Editing a minibinder against a DUF4325 domain

A proline, its ring exposed at the surface of a helix, marks the binding site on this DUF4325 domain-containing protein from Gammaproteobacteria. Other helices and two stretches of loop complete the site, which faces a 93-residue minibinder. All structures and binding effects here come from computation, and none has been measured.

Target sequence: MKIIVEEVVGSNAISMQSGRNLYEKIHAPLIASEHVELDFSGVELFASPFFNASIGLLLQDIKLENLQRDMNIINLSTFGRQLLNLVIENAIKYYAMDAASDANLNEIIKNSDD

Starting minibinder: SKRMIKEGKKGVKELRKYAKTVDPDNAKKVLEAAEVIKDTADLAQAGLIDDKQMLINLNQLGKLIDKREKQGMPKKVVNKMRKILLKILLASN

Co-folded model of the target and the binder:
Amino acid sequence: MKIIVEEVVGSNAISMQSGRNLYEKIHAPLIASEHVELDFSGVELFASPFFNASIGLLLQDIKLENLQRDMNIINLSTFGRQLLNLVIENAIKYYAMDAASDANLNEIIKNSDD
Amino acid sequence: SKRMIKEGKKGVKELRKYAKTVDPDNAKKVLEAAEVIKDTADLAQAGLIDDKQMLINLNQLGKLIDKREKQGMPKKVVNKMRKILLKILLASN
């Protein structure tokens, strides 16, 4: 399966909604261990919300090893790849904490300066 | 940072209020800027991005505003969005 990302999200891949739009096209194929190629030709701007909602969110229920096997990304700029790597790195930490008992510590402390 | 998140949420409210005062085409673009800021603040609050990534996202918003200026967006609208962006950036200090 090949996805032309600009056709899904436009030239500005900056929002969570644009990321969810891409996620919804690739999640089921990737769960089924199908190969997905993402072509970023024509996408000019990137921000963390897009990558978190499209690719980072996949790490909630797909192992990184399976994504590396099944997902191929082409025509992504050096900046886009650097930003995606930061997003993946942080998503791994976030979902690892969520799966471990330490993730519950943040809920006990609450999200305020108590 | 909690200060950047708080200022971001205030900026979202200001942009949404401002969007009601401009023409529909520019209102969409002002709301787009608000969406980027809101999404960034939400991710930071959830612990998915740090201050470095918040600053990267705000810089990308600056580039989007520059793109809108080149496309003919009125300076009044551009300057309003830039002013709000700067308030959020200053909260990082």
């Amino acid at each position: 399966m090949k996805i032309i990302v600009e056709e899904v999200v436009g030239s500005n891949a900056i929002s969570m909604q644009s990321g969810r739009n891409l996620y919804e096209k690739i999640h089921a194929p990737l769960i089924a261990s199908e190969h997905v190629e993402l072509d970023f030709s024509g996408v000019e701007l990137f921000a963390s919300p897009f990558f978190n909602a499209s690719i980072g969110l996949l790490l909630q229920d797909i192992k990184l090893e399976n994504l590396q096997r099944d997902m191929n990304i082409i025509n992504l700029s050096t900046f886009g790849r650097q930003l995606l790597n930061l997003v993946i790195e942080n998503a791994i930490k976030y979902y690892a904490m969520d799966a471990a008992s330490d993730a519950n510590l943040n809920e006990i402390i609450k999200n305020s300066d108590d | 940072s909690k200060r950047m998140i708080k200022e971001g949420k205030k900026g979202v409210k200001e942009l949404r209020k401002y969007a009601k005062t401009v023409d529909p085409d520019n209102a969409k673009k002002v709301l787009e800027a608000a969406e980027v800021i809101k999404d960034t603040a939400d991710l930071a609050q959830a612990g998915l991005i740090d201050d470095k990534q918040m600053l990267i996202n705000l810089n990308q918003l600056g580039k989007l505003i520059d793109k809108r200026e080149k496309q003919g967006m009125p300076k009044k609208v551009v300057n309003k969005m830039r002013k709000i962006l700067l308030k959020i950036l200053l909260a990082s200090n």

Each design is compared with the parent sequence, meaning the best one so far. Edited residues always belong to the binder.

Design 1. Phenylalanine goes in place of Leu48, a loop residue that rests against the target's Tyr94 and hydrogen-bonds through its backbone to the target's Asn90. The edit is predicted to be severely damaging. The ring reaches Asn52, Ala91, Tyr94 and Leu105 of the target, but the backbone bond disappears, as does one from the binder's Gln53 to the target's Ser48. Accommodating the ring may displace the loop.

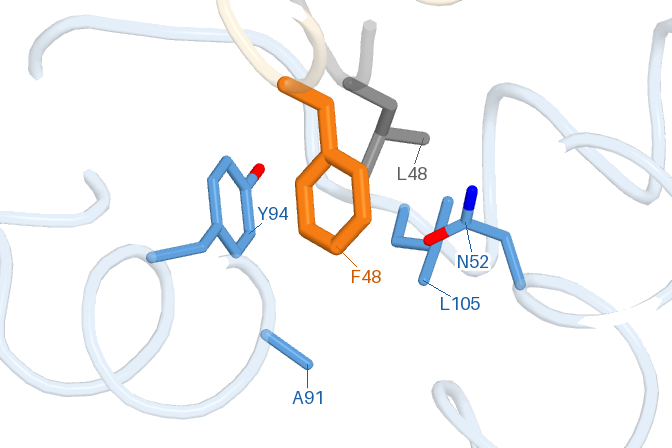
Phenylalanine in place of Leu48 near target Asn52, Ala91, Tyr94 and Leu105, with the old side chain gray, the new one orange and target residues blue. Here and below, any dashes link polar atoms that lie close in one sampled model; the description keeps to bonds found in a majority of the models.

Design 2. Alanine stands in place of Gln60, which from helix 3 hydrogen-bonds to the backbone of the target's Phe46 and lies against its Phe79. This design is predicted to bind more weakly. Alanine only grazes the target, and a methyl group probably cannot make up for the lost bond and aromatic contact.

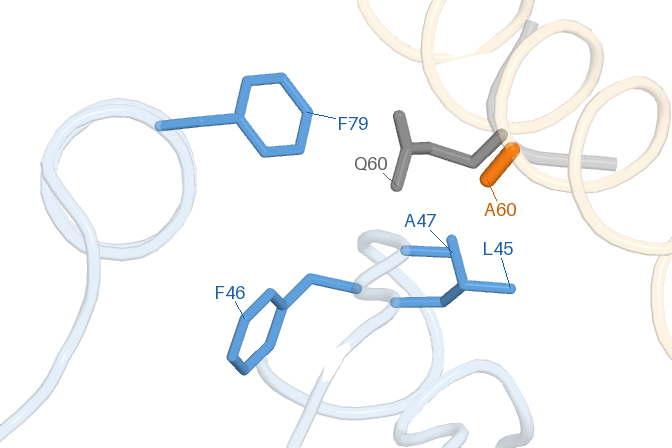
Alanine in place of Gln60, with target Leu45, Phe46, Ala47 and Phe79.

Design 3. Glutamate is put in place of Asp42, a helix 2 residue in faint contact with the target's Met16. The prediction shows little change. The longer acid approaches the like charge of the target's Asp114, apparently at little cost, and the parent sequence stays.

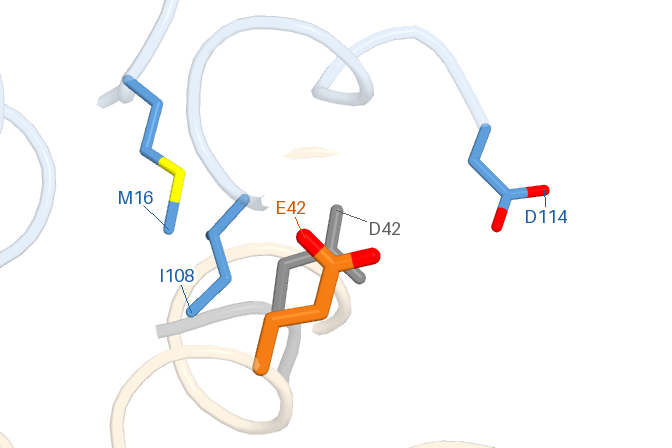
Glutamate in place of Asp42, with target Met16, Ile108 and Asp114.

Design 4. Three edits come together: lysine in place of Glu35, asparagine in place of Leu43 and leucine in place of Gln60. On the target, Glu35 touches Ser15, Leu43 covers Met16, Pro49 and Asn52, and Gln60 bonds to the Phe46 backbone. The combination comes out far behind in the prediction. Lys35 still meets Ser15, while Asn43 bonds to Asn52 but gives up Met16. Leu60 touches the target's Phe79 without the backbone bond. Swapping polar and nonpolar character at both 43 and 60 may be costly, though no edit is isolated.

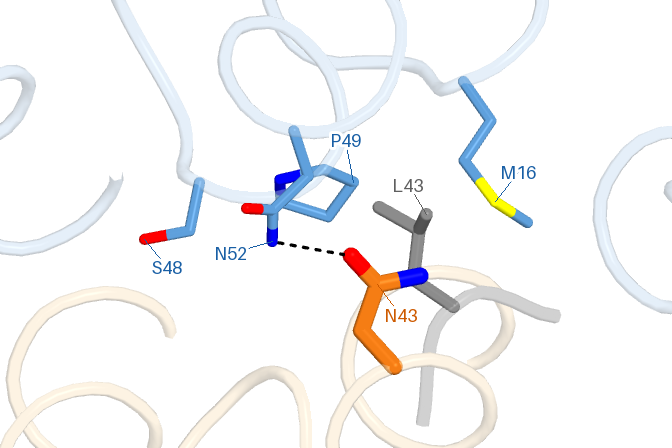
Asparagine in place of Leu43, with target Met16, Ser48, Pro49 and Asn52.

Design 5. Asparagine goes in place of Asp39, which from helix 2 hydrogen-bonds to the backbone of the target's Met16 and nestles between that residue and Pro49. This is predicted to impair binding greatly. The model no longer places the binder reliably, so contacts cannot explain the result. An amide is generally a weaker hydrogen-bond acceptor than a carboxylate, which may matter in this parent sequence.

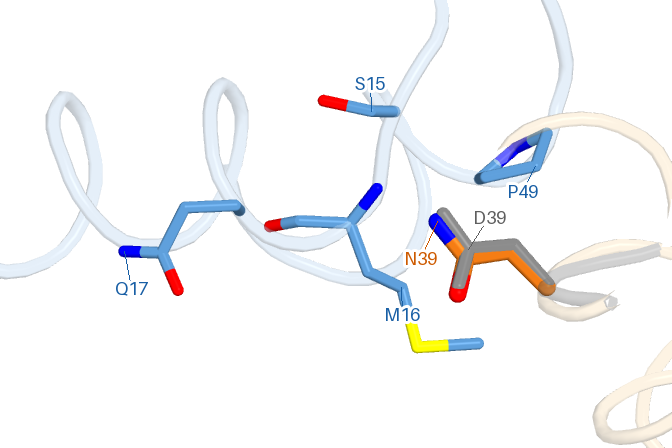
Asparagine in place of Asp39, laid onto the parent's pose, with target Ser15, Met16, Gln17 and Pro49.

Design 6. Glutamine stands in place of Asn57, a helix 3 residue bonded to both the backbone and the side chain of the target's Ser48. Binding is predicted to be much weaker. Gln57 touches the target's Pro49 and makes neither bond. The chemistry is unchanged, so the extra methylene probably carries the amide past its partners.

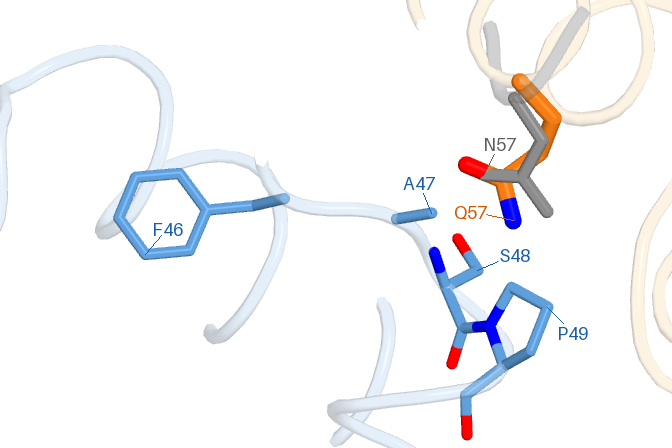
Glutamine in place of Asn57, with target Phe46, Ala47, Ser48 and Pro49.

Design 7. Threonine is put in place of Glu35, which lies against the target's Ser15 from helix 2. The edit is predicted to be tolerated, with no gain, and is not kept. Threonine hardly reaches the serine, suggesting that this contact contributes little.

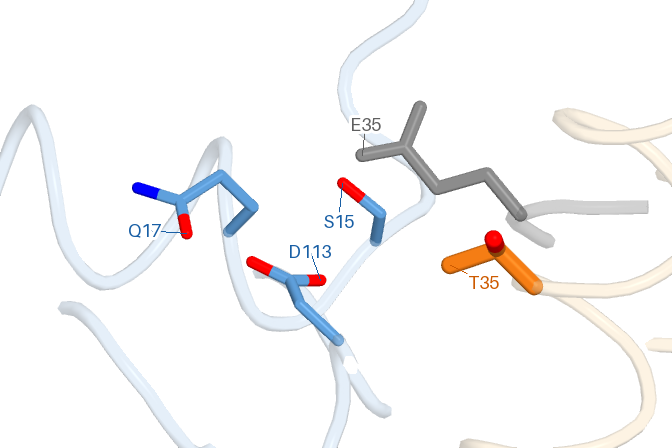
Threonine in place of Glu35, with target Ser15, Gln17 and Asp113.

Design 8. This design has tyrosine in place of Leu43, alanine in place of Leu48 and phenylalanine in place of Asn57. The old residues engage the target around Pro49, Tyr94 and Ser48, respectively. Together the edits are predicted to be highly damaging, and no dependable binding arrangement emerges. Crowding by two rings, a shrunken loop residue and the removal of a hydrogen-bonding amide could all contribute.

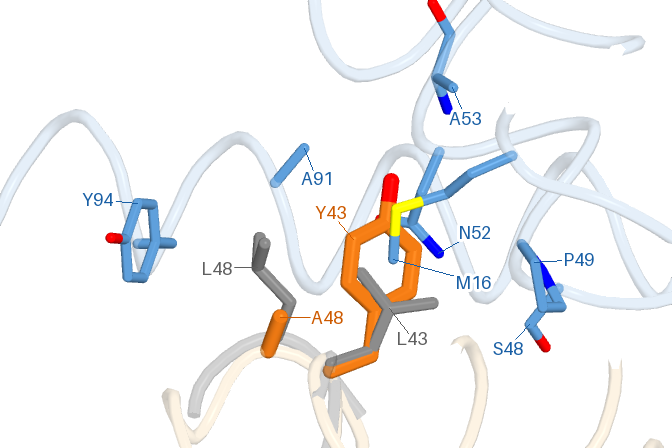
Tyrosine in place of Leu43 and alanine in place of Leu48, laid onto the parent's pose, with target residues including Met16, Pro49, Asn52 and Tyr94.

Design 9. Leucine goes in place of Glu32, a helix 2 residue leaning on the target's Ile14. The edit is predicted to improve binding, and this becomes the parent sequence. Leucine keeps the same partner, and a hydrocarbon probably suits isoleucine better than a charged group does. The gain comes despite losing the bond from the binder's Gln53 to the target's Ser48.

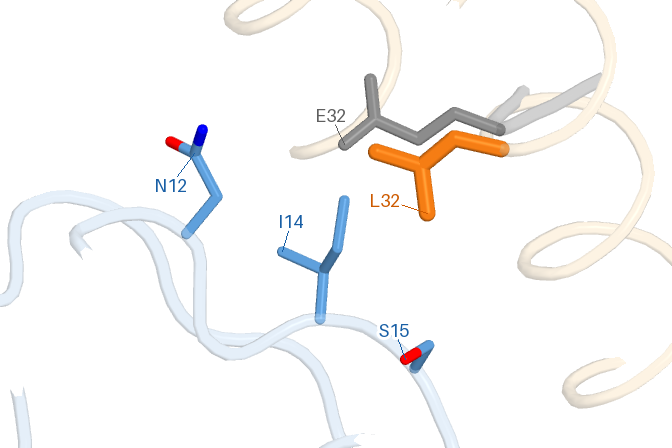
Leucine in place of Glu32, with target Asn12, Ile14 and Ser15.

Design 10. Glutamate stands in place of Asp39, the hydrogen-bond partner of the target's Met16 backbone. The design falls far behind in the prediction, and its position on the target becomes uncertain. Since the charge is preserved, the longer side chain may fit poorly beside the target's Met16 and Pro49.

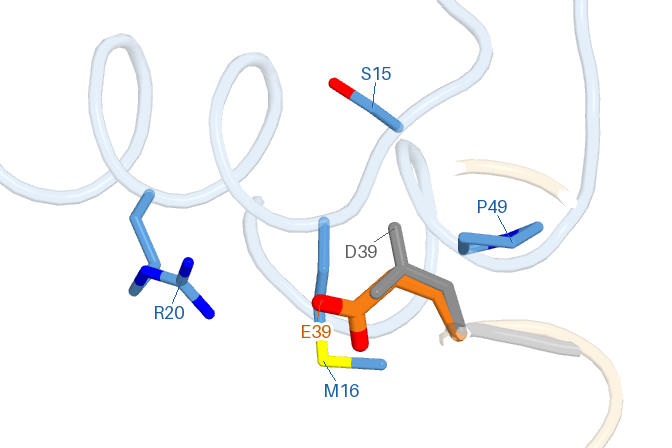
Glutamate in place of Asp39, laid onto the parent's pose, with target Ser15, Met16, Arg20 and Pro49.

Design 11. The edits are tyrosine in place of Leu48, glutamine in place of Leu64 and glutamine in place of Lys67. On the target, Leu48 meets Asn90 and Tyr94, while from helix 3 Leu64 touches Leu45 and Lys67 forms a salt bridge with Glu44. The design is predicted to bind far more weakly. Tyr48 retains the Asn90 bond and adds the target's Leu105. Both glutamines bond to the target's Asn12, and Gln67 also to Glu44, but the Leu45 contact and salt bridge are gone. Neutral bonds may be poor compensation, although the ring could also be responsible.

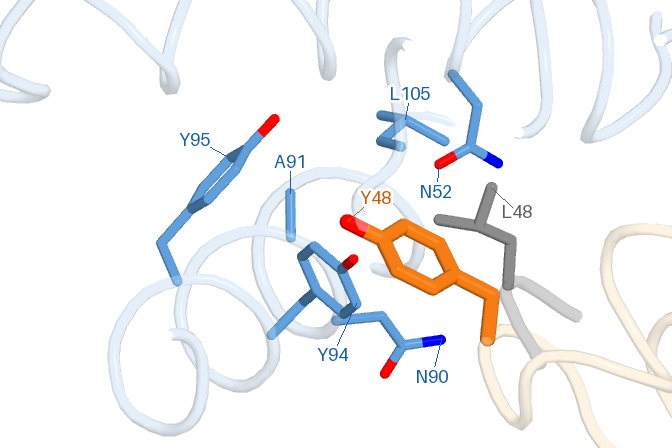
Tyrosine in place of Leu48, with target residues including Asn90, Ala91, Tyr94 and Leu105.

Design 12. Aspartate is put in place of Asn57, which touches the target's Ala47 and bonds twice to its Ser48. This edit is predicted to be advantageous and joins the parent sequence. Aspartate preserves those contacts, while the binder's Leu43 now reaches the target's Ser48 and its Gln53 bonds to the target's Asn90. A carboxylate with asparagine's reach probably accepts the serine's hydrogen bonds more strongly.

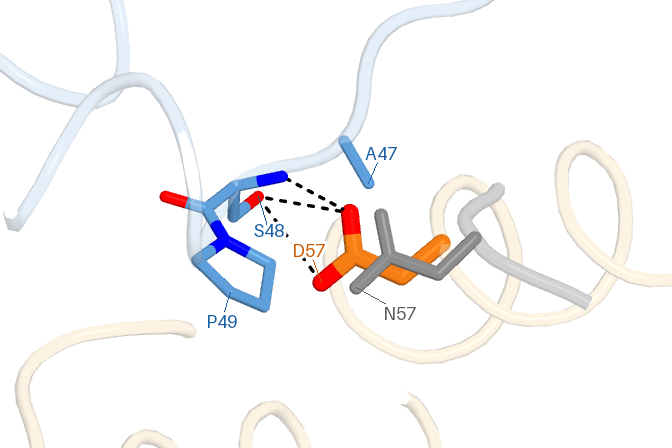
Aspartate in place of Asn57, with target Ala47, Ser48 and Pro49.

Design 13. Isoleucine goes in place of Thr40, glutamine in place of Asp51 and methionine in place of Gln53. Thr40, in helix 2, skims the target's Pro49. In helix 3, Asp51 has no lasting partner, and Gln53 touches the target's Leu86 and bonds to its Asn90. The trio comes out ahead in the prediction and is carried forward. Ile40 settles against Pro49, Met53 trades the hydrogen bond for contact with both Leu86 and Val87 of the target, and Gln51 stays unengaged. Fuller hydrophobic coverage is a plausible reason, but no single edit can be credited.

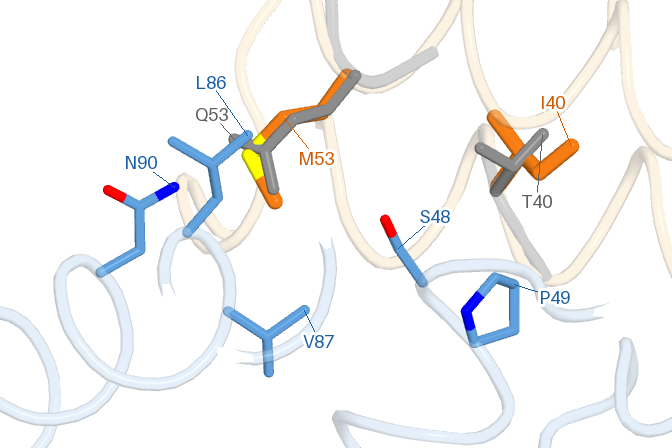
Methionine in place of Gln53 and isoleucine in place of Thr40, with target Ser48, Pro49, Leu86, Val87 and Asn90.

Design 14. Alanine stands in place of Leu64, which now touches the target's Asn12, Ile14 and Leu45. Predicted binding is essentially unchanged, so the parent sequence keeps leucine. Alanine just brushes all three, which suggests that bulk here is dispensable.

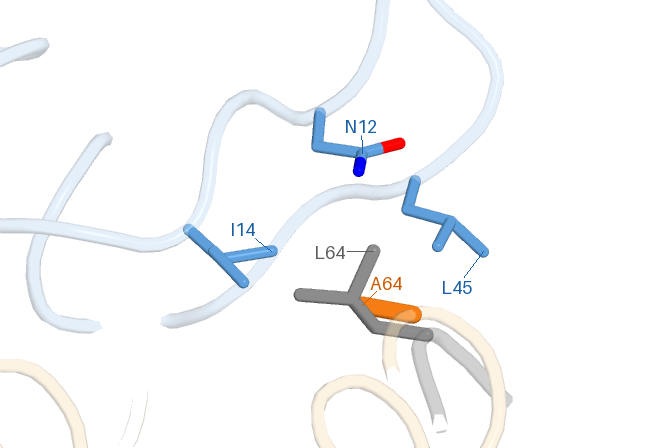
Alanine in place of Leu64, with target Asn12, Ile14 and Leu45.

Design 15. Asparagine again goes in place of Asp39, still bonded to the target's Met16 backbone. This time the edit is predicted to be tolerated, though it gains nothing and is not adopted. Asn39 keeps the bond and the contacts with the target's Met16 and Pro49. The edits accumulated since design 5 may steady the interface enough for a neutral acceptor to serve.

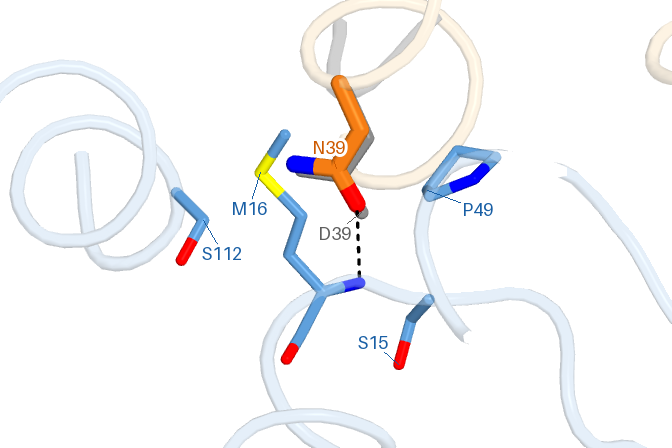
Asparagine in place of Asp39, with target Ser15, Met16, Pro49 and Ser112.

Design 16. Tyrosine is put in place of Glu35, now only lightly touching the target's Ser15 and Gln17. The design draws level in the prediction and is set aside. The ring finds no consistent partner, as expected if this position is peripheral.

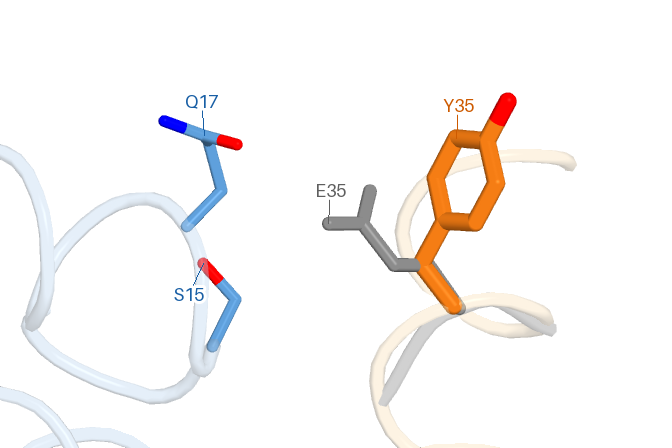
Tyrosine in place of Glu35, with target Ser15 and Gln17.

Design 17. Threonine goes in place of Ile49, a loop residue grazing the target's Ser48, Asn52 and Asn90. The edit is predicted to be neutral, and the parent sequence stands. Threonine grazes the same residues, probably too lightly for its polarity to matter.

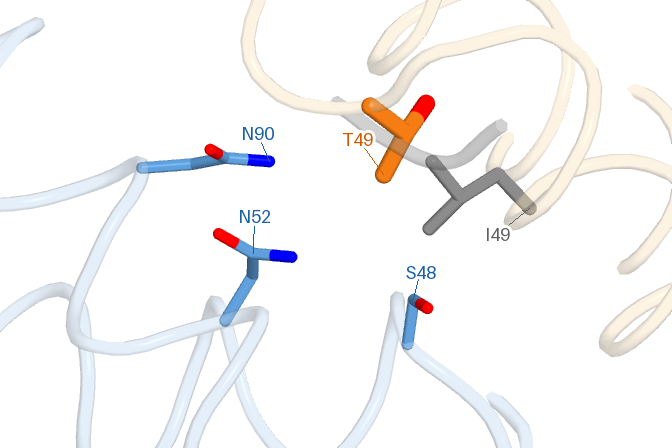
Threonine in place of Ile49, with target Ser48, Asn52 and Asn90.

Design 18. This design has arginine in place of Asp39, glutamine in place of Ala46 and phenylalanine in place of Ile56. On the target, Asp39 bonds to Met16, Ala46 in helix 2 skims Tyr94, and Ile56 in helix 3 meets Phe79. The set is predicted to impair binding. Arg39 stays beside Met16 but loses the bond, and Gln46 remains marginal. Phe56 adds the target's Phe46 and Leu83, while the binder's Leu43 and Gln60 lose contact with Met16 and Phe79, respectively. The missing bond or the added bulk could be responsible.

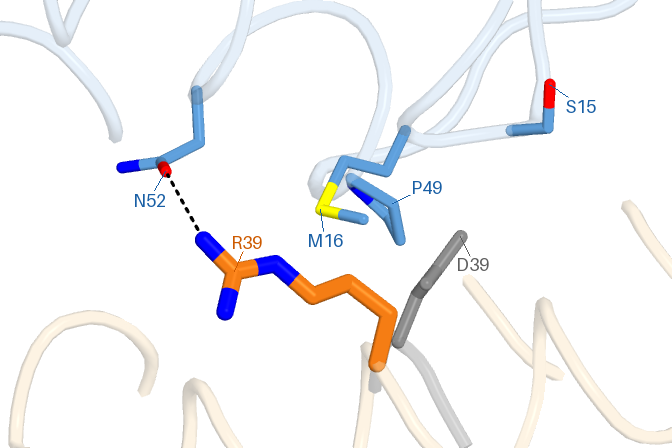
Arginine in place of Asp39, with target Ser15, Met16, Pro49 and Asn52.

Design 13 is the best overall, with Leu32, Ile40, Gln51, Met53 and Asp57. It has a confidently modelled interface and is predicted to bind much more tightly than the starting minibinder.

Final sequence: SKRMIKEGKKGVKELRKYAKTVDPDNAKKVLLAAEVIKDIADLAQAGLIDQKMMLIDLNQLGKLIDKREKQGMPKKVVNKMRKILLKILLASN

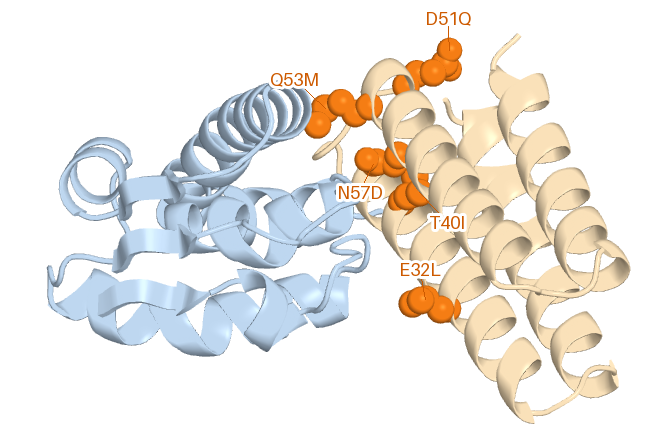
The final complex, with the target pale blue, the binder pale orange and side chains that differ from the start as orange spheres.

For this target, the predictions favor short hydrogen-bond acceptors at binder positions 39 and 57, facing the target's Met16 backbone and Ser48. Aspartate suits both, while asparagine serves at 39 only in the improved design. They also favor glutamine at 60, which reaches the target's Phe46 backbone.

Around these polar anchors, the favored side chains are nonpolar and non-aromatic: Leu43 and Ile40 over the target's Pro49, Leu48 against its Tyr94, Met53 at its Leu86 and Val87, and Ile56 at its Phe79. Leucine is preferred to glutamate at 32, though it is not among the final model's steady contacts. Lys67 keeps a salt bridge to the target's Glu44 but, like positions 40, 43, 53 and 56, is never tested alone. Binder positions 35, 42, 49 and 64 accept the single edits tried.

The predictions argue against lengthening the side chains at 39 and 57, shortening the one at 60, or putting an aromatic ring at 48. Extra contacts appear to be a poor trade for a well-placed backbone hydrogen bond.